Student: A tryptophan near the target's C-terminus stands out at this site, lying against one of the binder's helices. The target is a DUF2948 family protein from Alphaproteobacteria, and the design is an 86-residue minibinder.

The target sequence is: MSDPLKIMGRSPEEVTILSGLLQDTTVRVGDIAWLAEEHRFAFVGNRFRWEKKRRFLRPKGERVRTGFHMNGILEAKLHGIDLSQKDEVLALLDIEAHENGDDFFILINFADGKGIRLKAECIEAMLSDLSDDWEALARPHHDA

The starting binder is: MLNLEDMMNDSLWVELPANEDGSPAAERARAAIRDLEAGLNKPPPEGEEALGSGRVLSAAEFLRYFRGRRAARERLRVIEARVAAR

How should I judge mutations to this binder?

Tutor: Compare each mutant with the parent, meaning the best design so far. All structures and outcomes here are computed rather than measured, and real binding may differ.

Student: Binder Val83, in the fourth helix, rests against target Thr16. Does the V83F mutant still hold onto the target as well as before?

Tutor: Yes, just as well in the prediction, so the parent stays. Phe83 meets target Glu13 instead, apparently trading one surface contact for another.

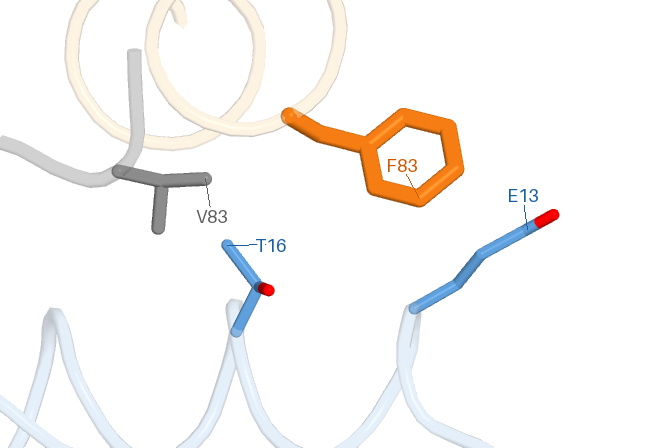
V83F near target Glu13 and Thr16, with the old side chain gray, the new one orange and target residues blue. Each close-up shows one of several predicted models, with close polar atoms joined by dashes; only those that persist from model to model count as bonds in the text.

Student: Binder Met1 touches target Leu93 and Asn109, while binder Arg82 lies against target Gln23 and Trp50. Can M1Y with R82K be regarded as beneficial for engagement?

Tutor: No, the pair is predicted to be inconsequential. Tyr1 keeps those neighbours and adds a hydrogen bond to target Asp94, but the shorter Lys82 only grazes the surface. A gain and a loss may cancel.

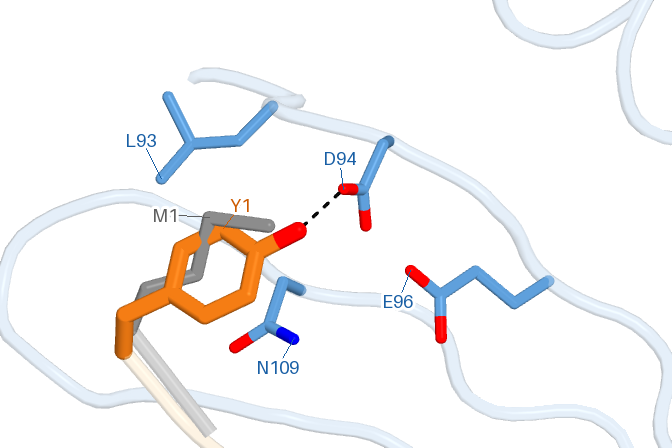
M1Y beside target Leu93, Asp94, Glu96 and Asn109.

Student: Binder Trp13 spreads from a loop across target strands, including Lys77 to His79, Leu107 and Gly115 to Arg117. Does W13S bind more tightly than the parent?

Tutor: No, just as tightly, as modelled. Serine retains only target Lys77 and His79, and binder Leu2 and Met7 shift their packing. The contacts don't explain why losing so large a ring costs so little.

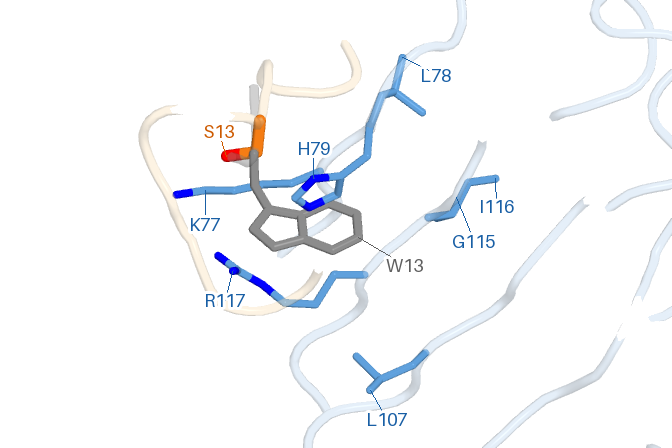
W13S against target Lys77, His79, Leu107 and Arg117.

Student: Back at binder Met1, beside target Leu93 and Asn109, does M1L hold on as well as before?

Tutor: Yes, and it is predicted to hold even better, so M1L joins the parent. Leu1 has the same partners. Its branched, less flexible side chain may suit this patch, though the contacts alone show no reason.

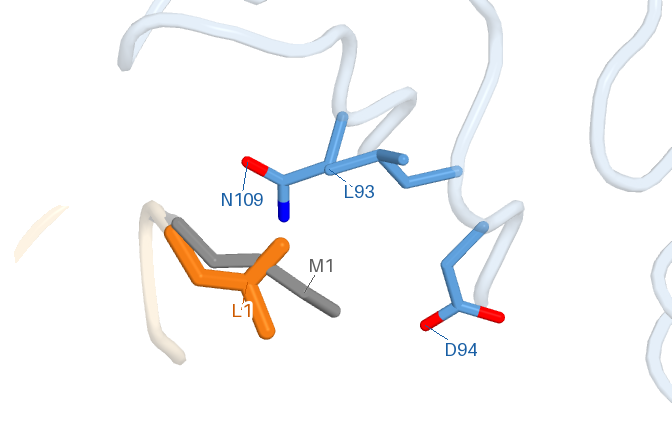
M1L beside target Leu93, Asp94 and Asn109.

Student: In the binder's first helix, Met7 touches target His98, Phe105, Leu107 and Arg117. In its third, Ala59 touches target Glu14 and Ile17. Is M7L with A59V beneficial?

Tutor: No, the computed effect is negligible. Leu7 keeps the same partners, Val59 also reaches target Ile7 and Leu18, and both retain their backbone hydrogen bonds. These conservative swaps seem to preserve an already adequate fit.

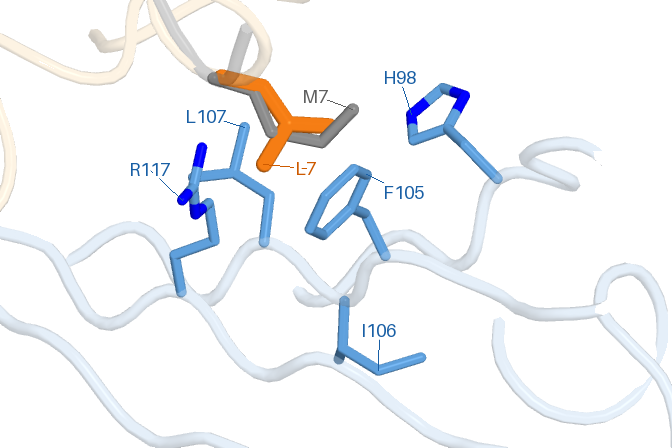
M7L among target His98, Phe105, Leu107 and Arg117.

Student: Binder Trp13 still covers its strands, and the terminal Arg86 touches target Pro12 and Thr16. Does W13M with R86Y bind more tightly?

Tutor: No, it is expected to bind less tightly, and is dropped. Met13 loses target Leu107, Gly115 and Ile116, while Tyr86 leaves target Thr16 and hydrogen-bonds to the backbone of target Ala97. Binder Leu1 also loses target Asn109. Since serine is tolerated at position 13, losing the ring is a doubtful explanation by itself; R86Y or the combination may be responsible.

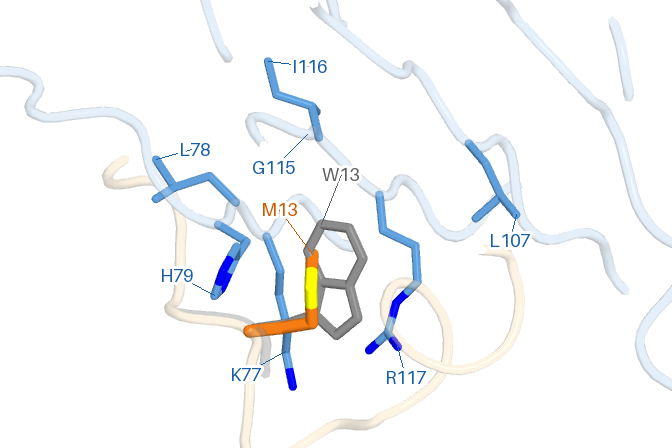
W13M against target Lys77, Leu78, His79 and Arg117.

Student: Binder Leu12, in a loop, leans on target His79 and hydrogen-bonds to it through the backbone. Does L12E hold on as well as the parent?

Tutor: Yes, equally well by prediction. Glu12 keeps both interactions, which suggests that the backbone matters more here than the side chain.

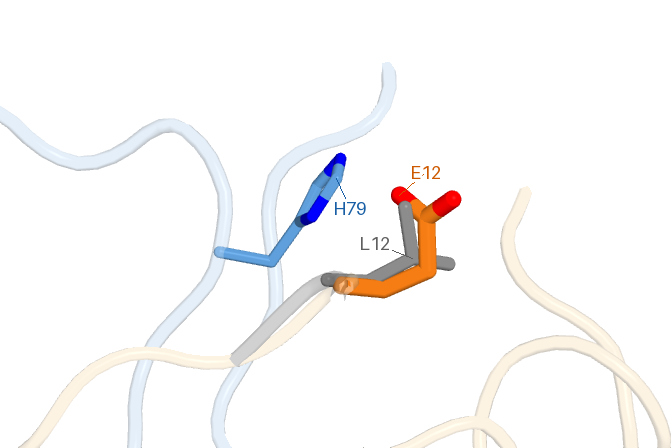
L12E next to target His79.

Student: Binder Asp35, in the second helix, forms a salt bridge with target Lys6 and hydrogen-bonds to target Ser131. It also touches the target's Leu130, Trp134 and Leu137, close to Asp133. Binder Ala72, in a loop, touches target Glu51. Is D35F with A72G beneficial?

Tutor: Yes, it is predicted to be beneficial, and both mutations are carried forward. Phe35 lies against target Lys6, Leu130, Ser131 and Trp134, the tryptophan you noticed, with a backbone hydrogen bond to that lysine. Gly72 makes only glancing contact. An aromatic ring plausibly suits this partly nonpolar patch better than a carboxylate near another negative charge, but the glycine could contribute too.

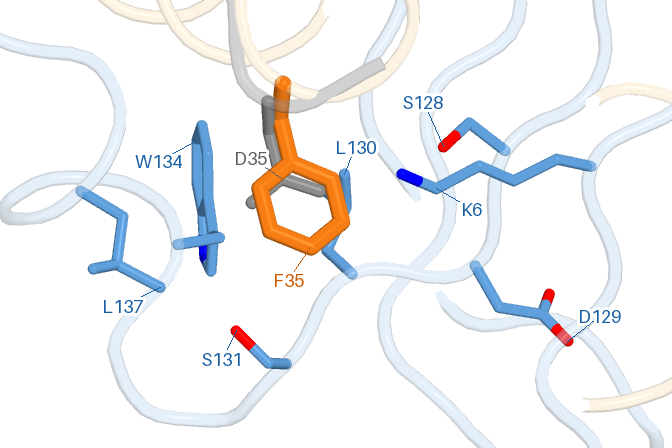
D35F among target Lys6, Leu130, Ser131 and Trp134.

Student: On that binder helix, Arg28 pairs with target Asp31 and hydrogen-bonds to the backbone of target Gly30. Both it and binder Ala31 touch target Trp134. Does R28K with A31V bind more tightly?

Tutor: No, the modelled binding is about the same. Lys28 keeps the salt bridge but loses the bond to the glycine, and Val31 shifts to target Ala138. Keeping the positive charge may be enough.

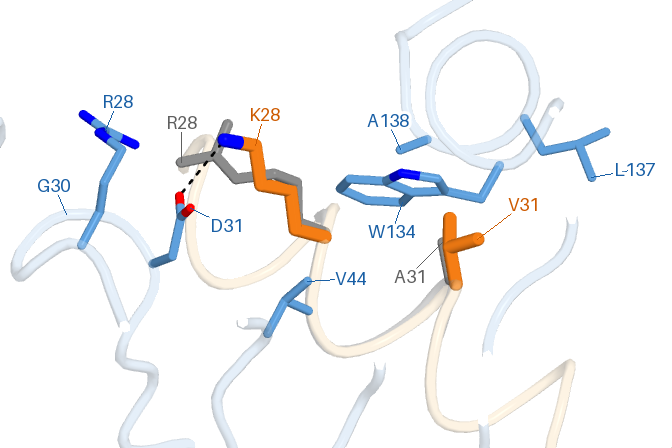
R28K and A31V near target Gly30, Asp31, Trp134 and Ala138.

Student: Binder Leu16 reaches from a loop to target Trp34, Phe41, Ala76, Leu78 and Leu83, and binder Phe35 sits by target Leu130 and Trp134. Does L16M with F35W hold on as well?

Tutor: Yes, just as well in the model, so the parent is unchanged. Met16 loses target Phe41, while Trp35 adds target Leu137 and a hydrogen bond to the backbone of target Asp129. There seems to be room for a larger ring, without a net reward in this pair.

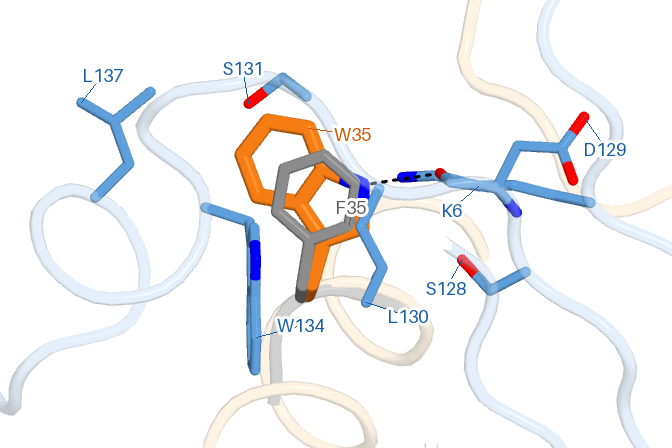
F35W among target Lys6, Asp129, Leu130, Trp134 and Leu137.

Student: Binder Leu36, in the second helix, touches target Met126 and Ser128. Binder Phe66, in the third, touches target Glu51. Can L36F with F66P be considered beneficial?

Tutor: No, it is predicted to be detrimental. Phe36 adds target Lys6, Met8 and His69, but Pro66 has no lasting contact, and binder Leu51 and Val56 lose some packing. Proline lacks the backbone hydrogen that a helix uses, so it may disturb this region, although this mutant cannot separate the two mutations.

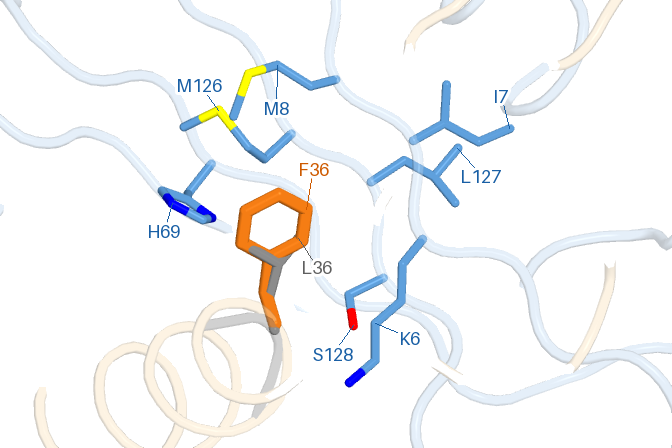
L36F among target Lys6, Met8, His69, Met126 and Ser128.

Student: The parent thus keeps Leu36 against target Met126 and Ser128, and its Val83 now touches target Glu13 and Thr16. Does L36F with V83L bind more tightly?

Tutor: Yes, more tightly by prediction, and this becomes the parent. Phe36 again extends to target Lys6, Met8 and His69, while Leu83 adds target Ile17. Fuller nonpolar packing at either place could explain the gain. It also makes F66P the likelier cause of the previous setback.

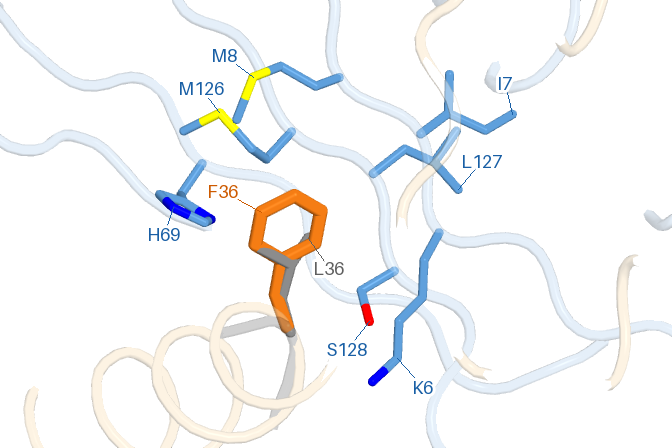
L36F, in the mutant also carrying V83L, beside target Lys6, Met8, His69 and Met126.

Student: Binder Glu15, in a loop, only brushes target Ala76 and Lys77. Does E15R still hold on as well?

Tutor: Yes, the expected hold is the same. Arg15 is similarly peripheral, probably too loosely involved for the charge reversal to matter.

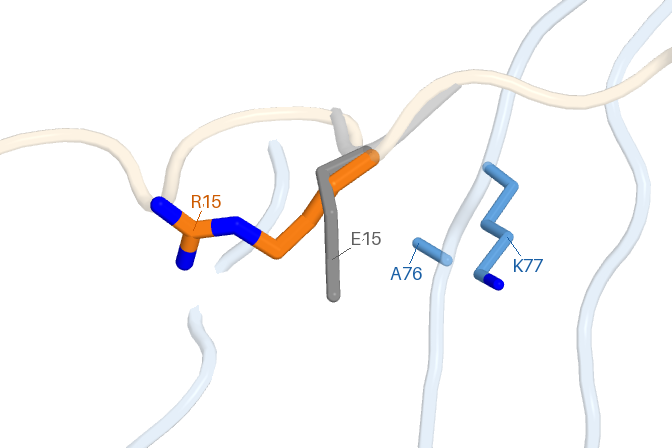
E15R near target Ala76 and Lys77.

Student: Binder Leu1 touches target Leu93 and Asn109. Binder Arg75, in the fourth helix, lies against target Trp50 and hydrogen-bonds to the target's Gln23 and Gly20 backbone. Is L1K with R75P beneficial?

Tutor: No, it is predicted to be strongly detrimental. Lys1 gains a salt bridge with target Asp94 but leaves target Leu93. Pro75 keeps only the tryptophan contact, loses the hydrogen bonds and may distort its helix. Either mutation, or both, could account for the large drop.

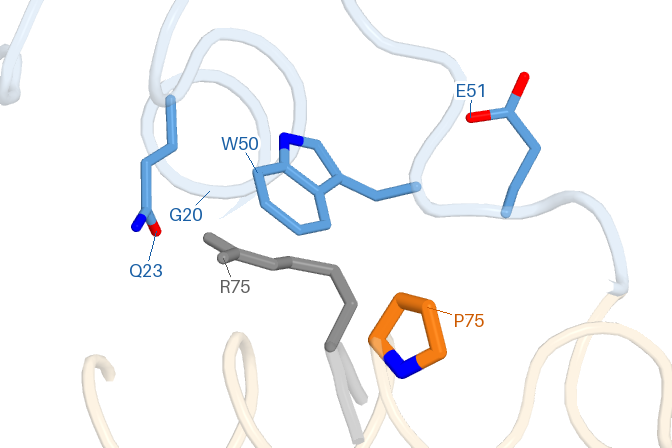
R75P beside target Gly20, Gln23, Trp50 and Glu51.

Student: Binder Leu16 remains in the pocket around target Trp34, Phe41 and Leu78. Does L16M alone bind more tightly than the parent?

Tutor: No, just as tightly, as computed. Met16 exchanges target Phe41 for Ile32 and keeps the backbone pairing with target Ala76. The pocket appears to accept either nonpolar shape.

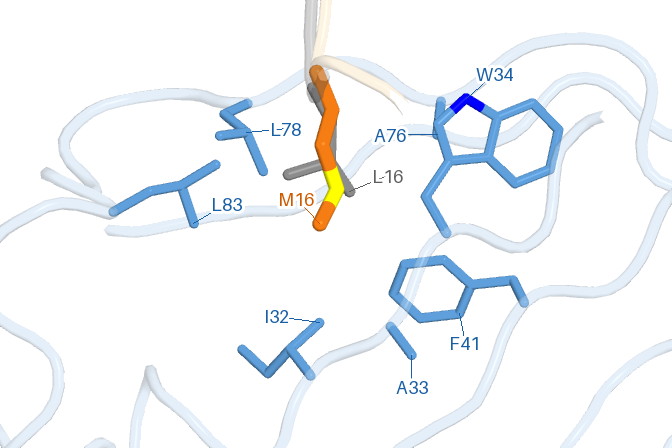
L16M among target Ile32, Trp34, Phe41, Ala76 and Leu78.

Student: Binder Ala29, in the second helix, hardly reaches target Ala33, Leu35 and Ala42. Does A29T hold on as well as before?

Tutor: Yes, with no predicted improvement. Thr29 settles against target Ala33, Ala42 and Phe43. Perhaps the cost of covering its hydroxyl offsets the added packing.

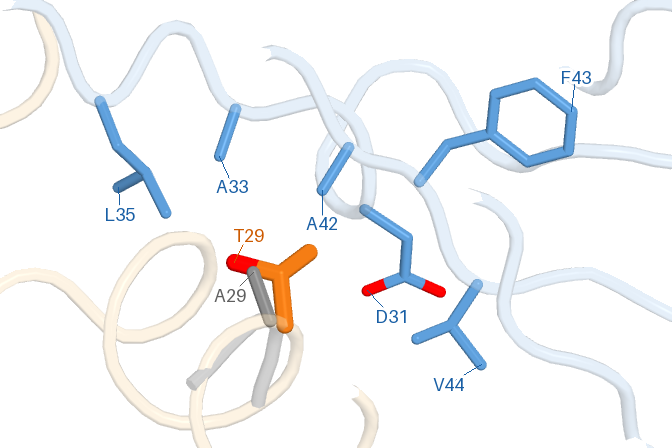
A29T near target Ala33, Leu35, Ala42 and Phe43.

Student: And at binder Leu16, with its contacts to target Trp34, Phe41, Leu78 and Leu83, can L16I be regarded as beneficial?

Tutor: No, it is inconsequential in the prediction. Ile16 trades target Phe41 and Leu83 for target Lys77 and Ile116. As with methionine, nonpolar bulk and the retained backbone pairing seem sufficient.

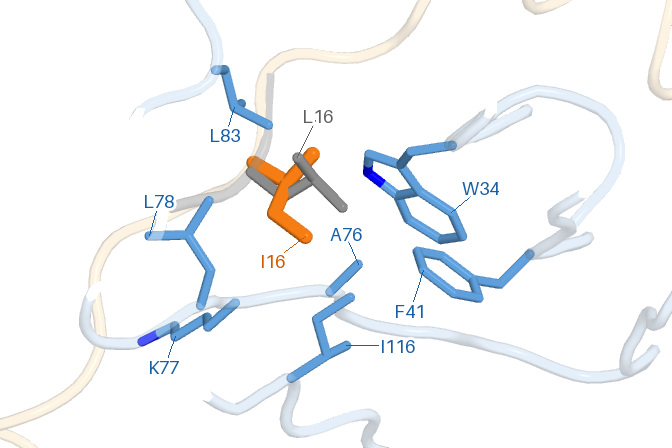
L16I among target Trp34, Ala76, Lys77, Leu78 and Ile116.

Student: Which design comes out best overall?

Tutor: The one carrying M1L, D35F, L36F, A72G and V83L. It is predicted to engage the target far better than the start, with a confidently modelled interface.

Its sequence is: LLNLEDMMNDSLWVELPANEDGSPAAERARAAIRFFEAGLNKPPPEGEEALGSGRVLSAAEFLRYFRGRRAGRERLRVIEARLAAR

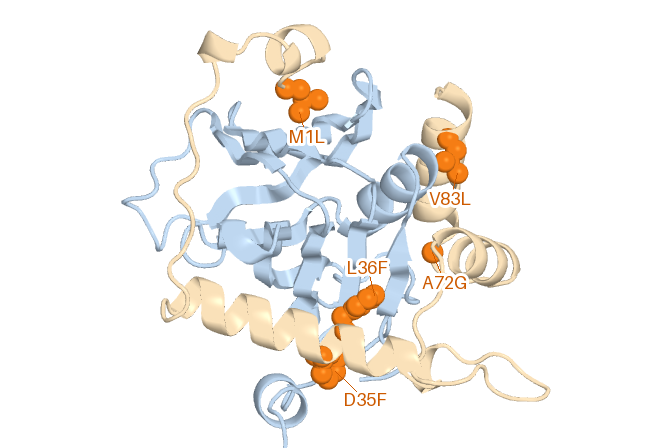
The whole final complex, with the target pale blue, the binder pale orange and side chains that differ from the start as orange spheres.

Student: So what does this target want from a binder?

Tutor: The predictions favor nonpolar packing on several separate patches. Leucine at binder position 1, against target Leu93 and Asn109, is the only improvement traced to a single mutation. Phenylalanine at 35, by target Leu130 and Trp134, is favored together with glycine at 72. Phenylalanine at 36, by target Met8, His69 and Met126, is favored together with leucine at 83, by target Ile17.

Beneath these, binder Val14, Leu16, Asn19, Leu57 and Ala59 pair their backbones with the target's strands, and binder Asp10, Arg28, Arg30 and Glu37 supply salt bridges. Binder position 16 accepts leucine, methionine or isoleucine, while 12 and 15 tolerate changes of charge. Extra contact alone is no guarantee of a gain.

The predictions also favor keeping binder Arg75, with its hydrogen bonds, and avoiding proline at helical positions 66 and 75, lysine at 1, and W13M with R86Y. Each of those warnings comes from a double mutant, so the individual blame remains uncertain.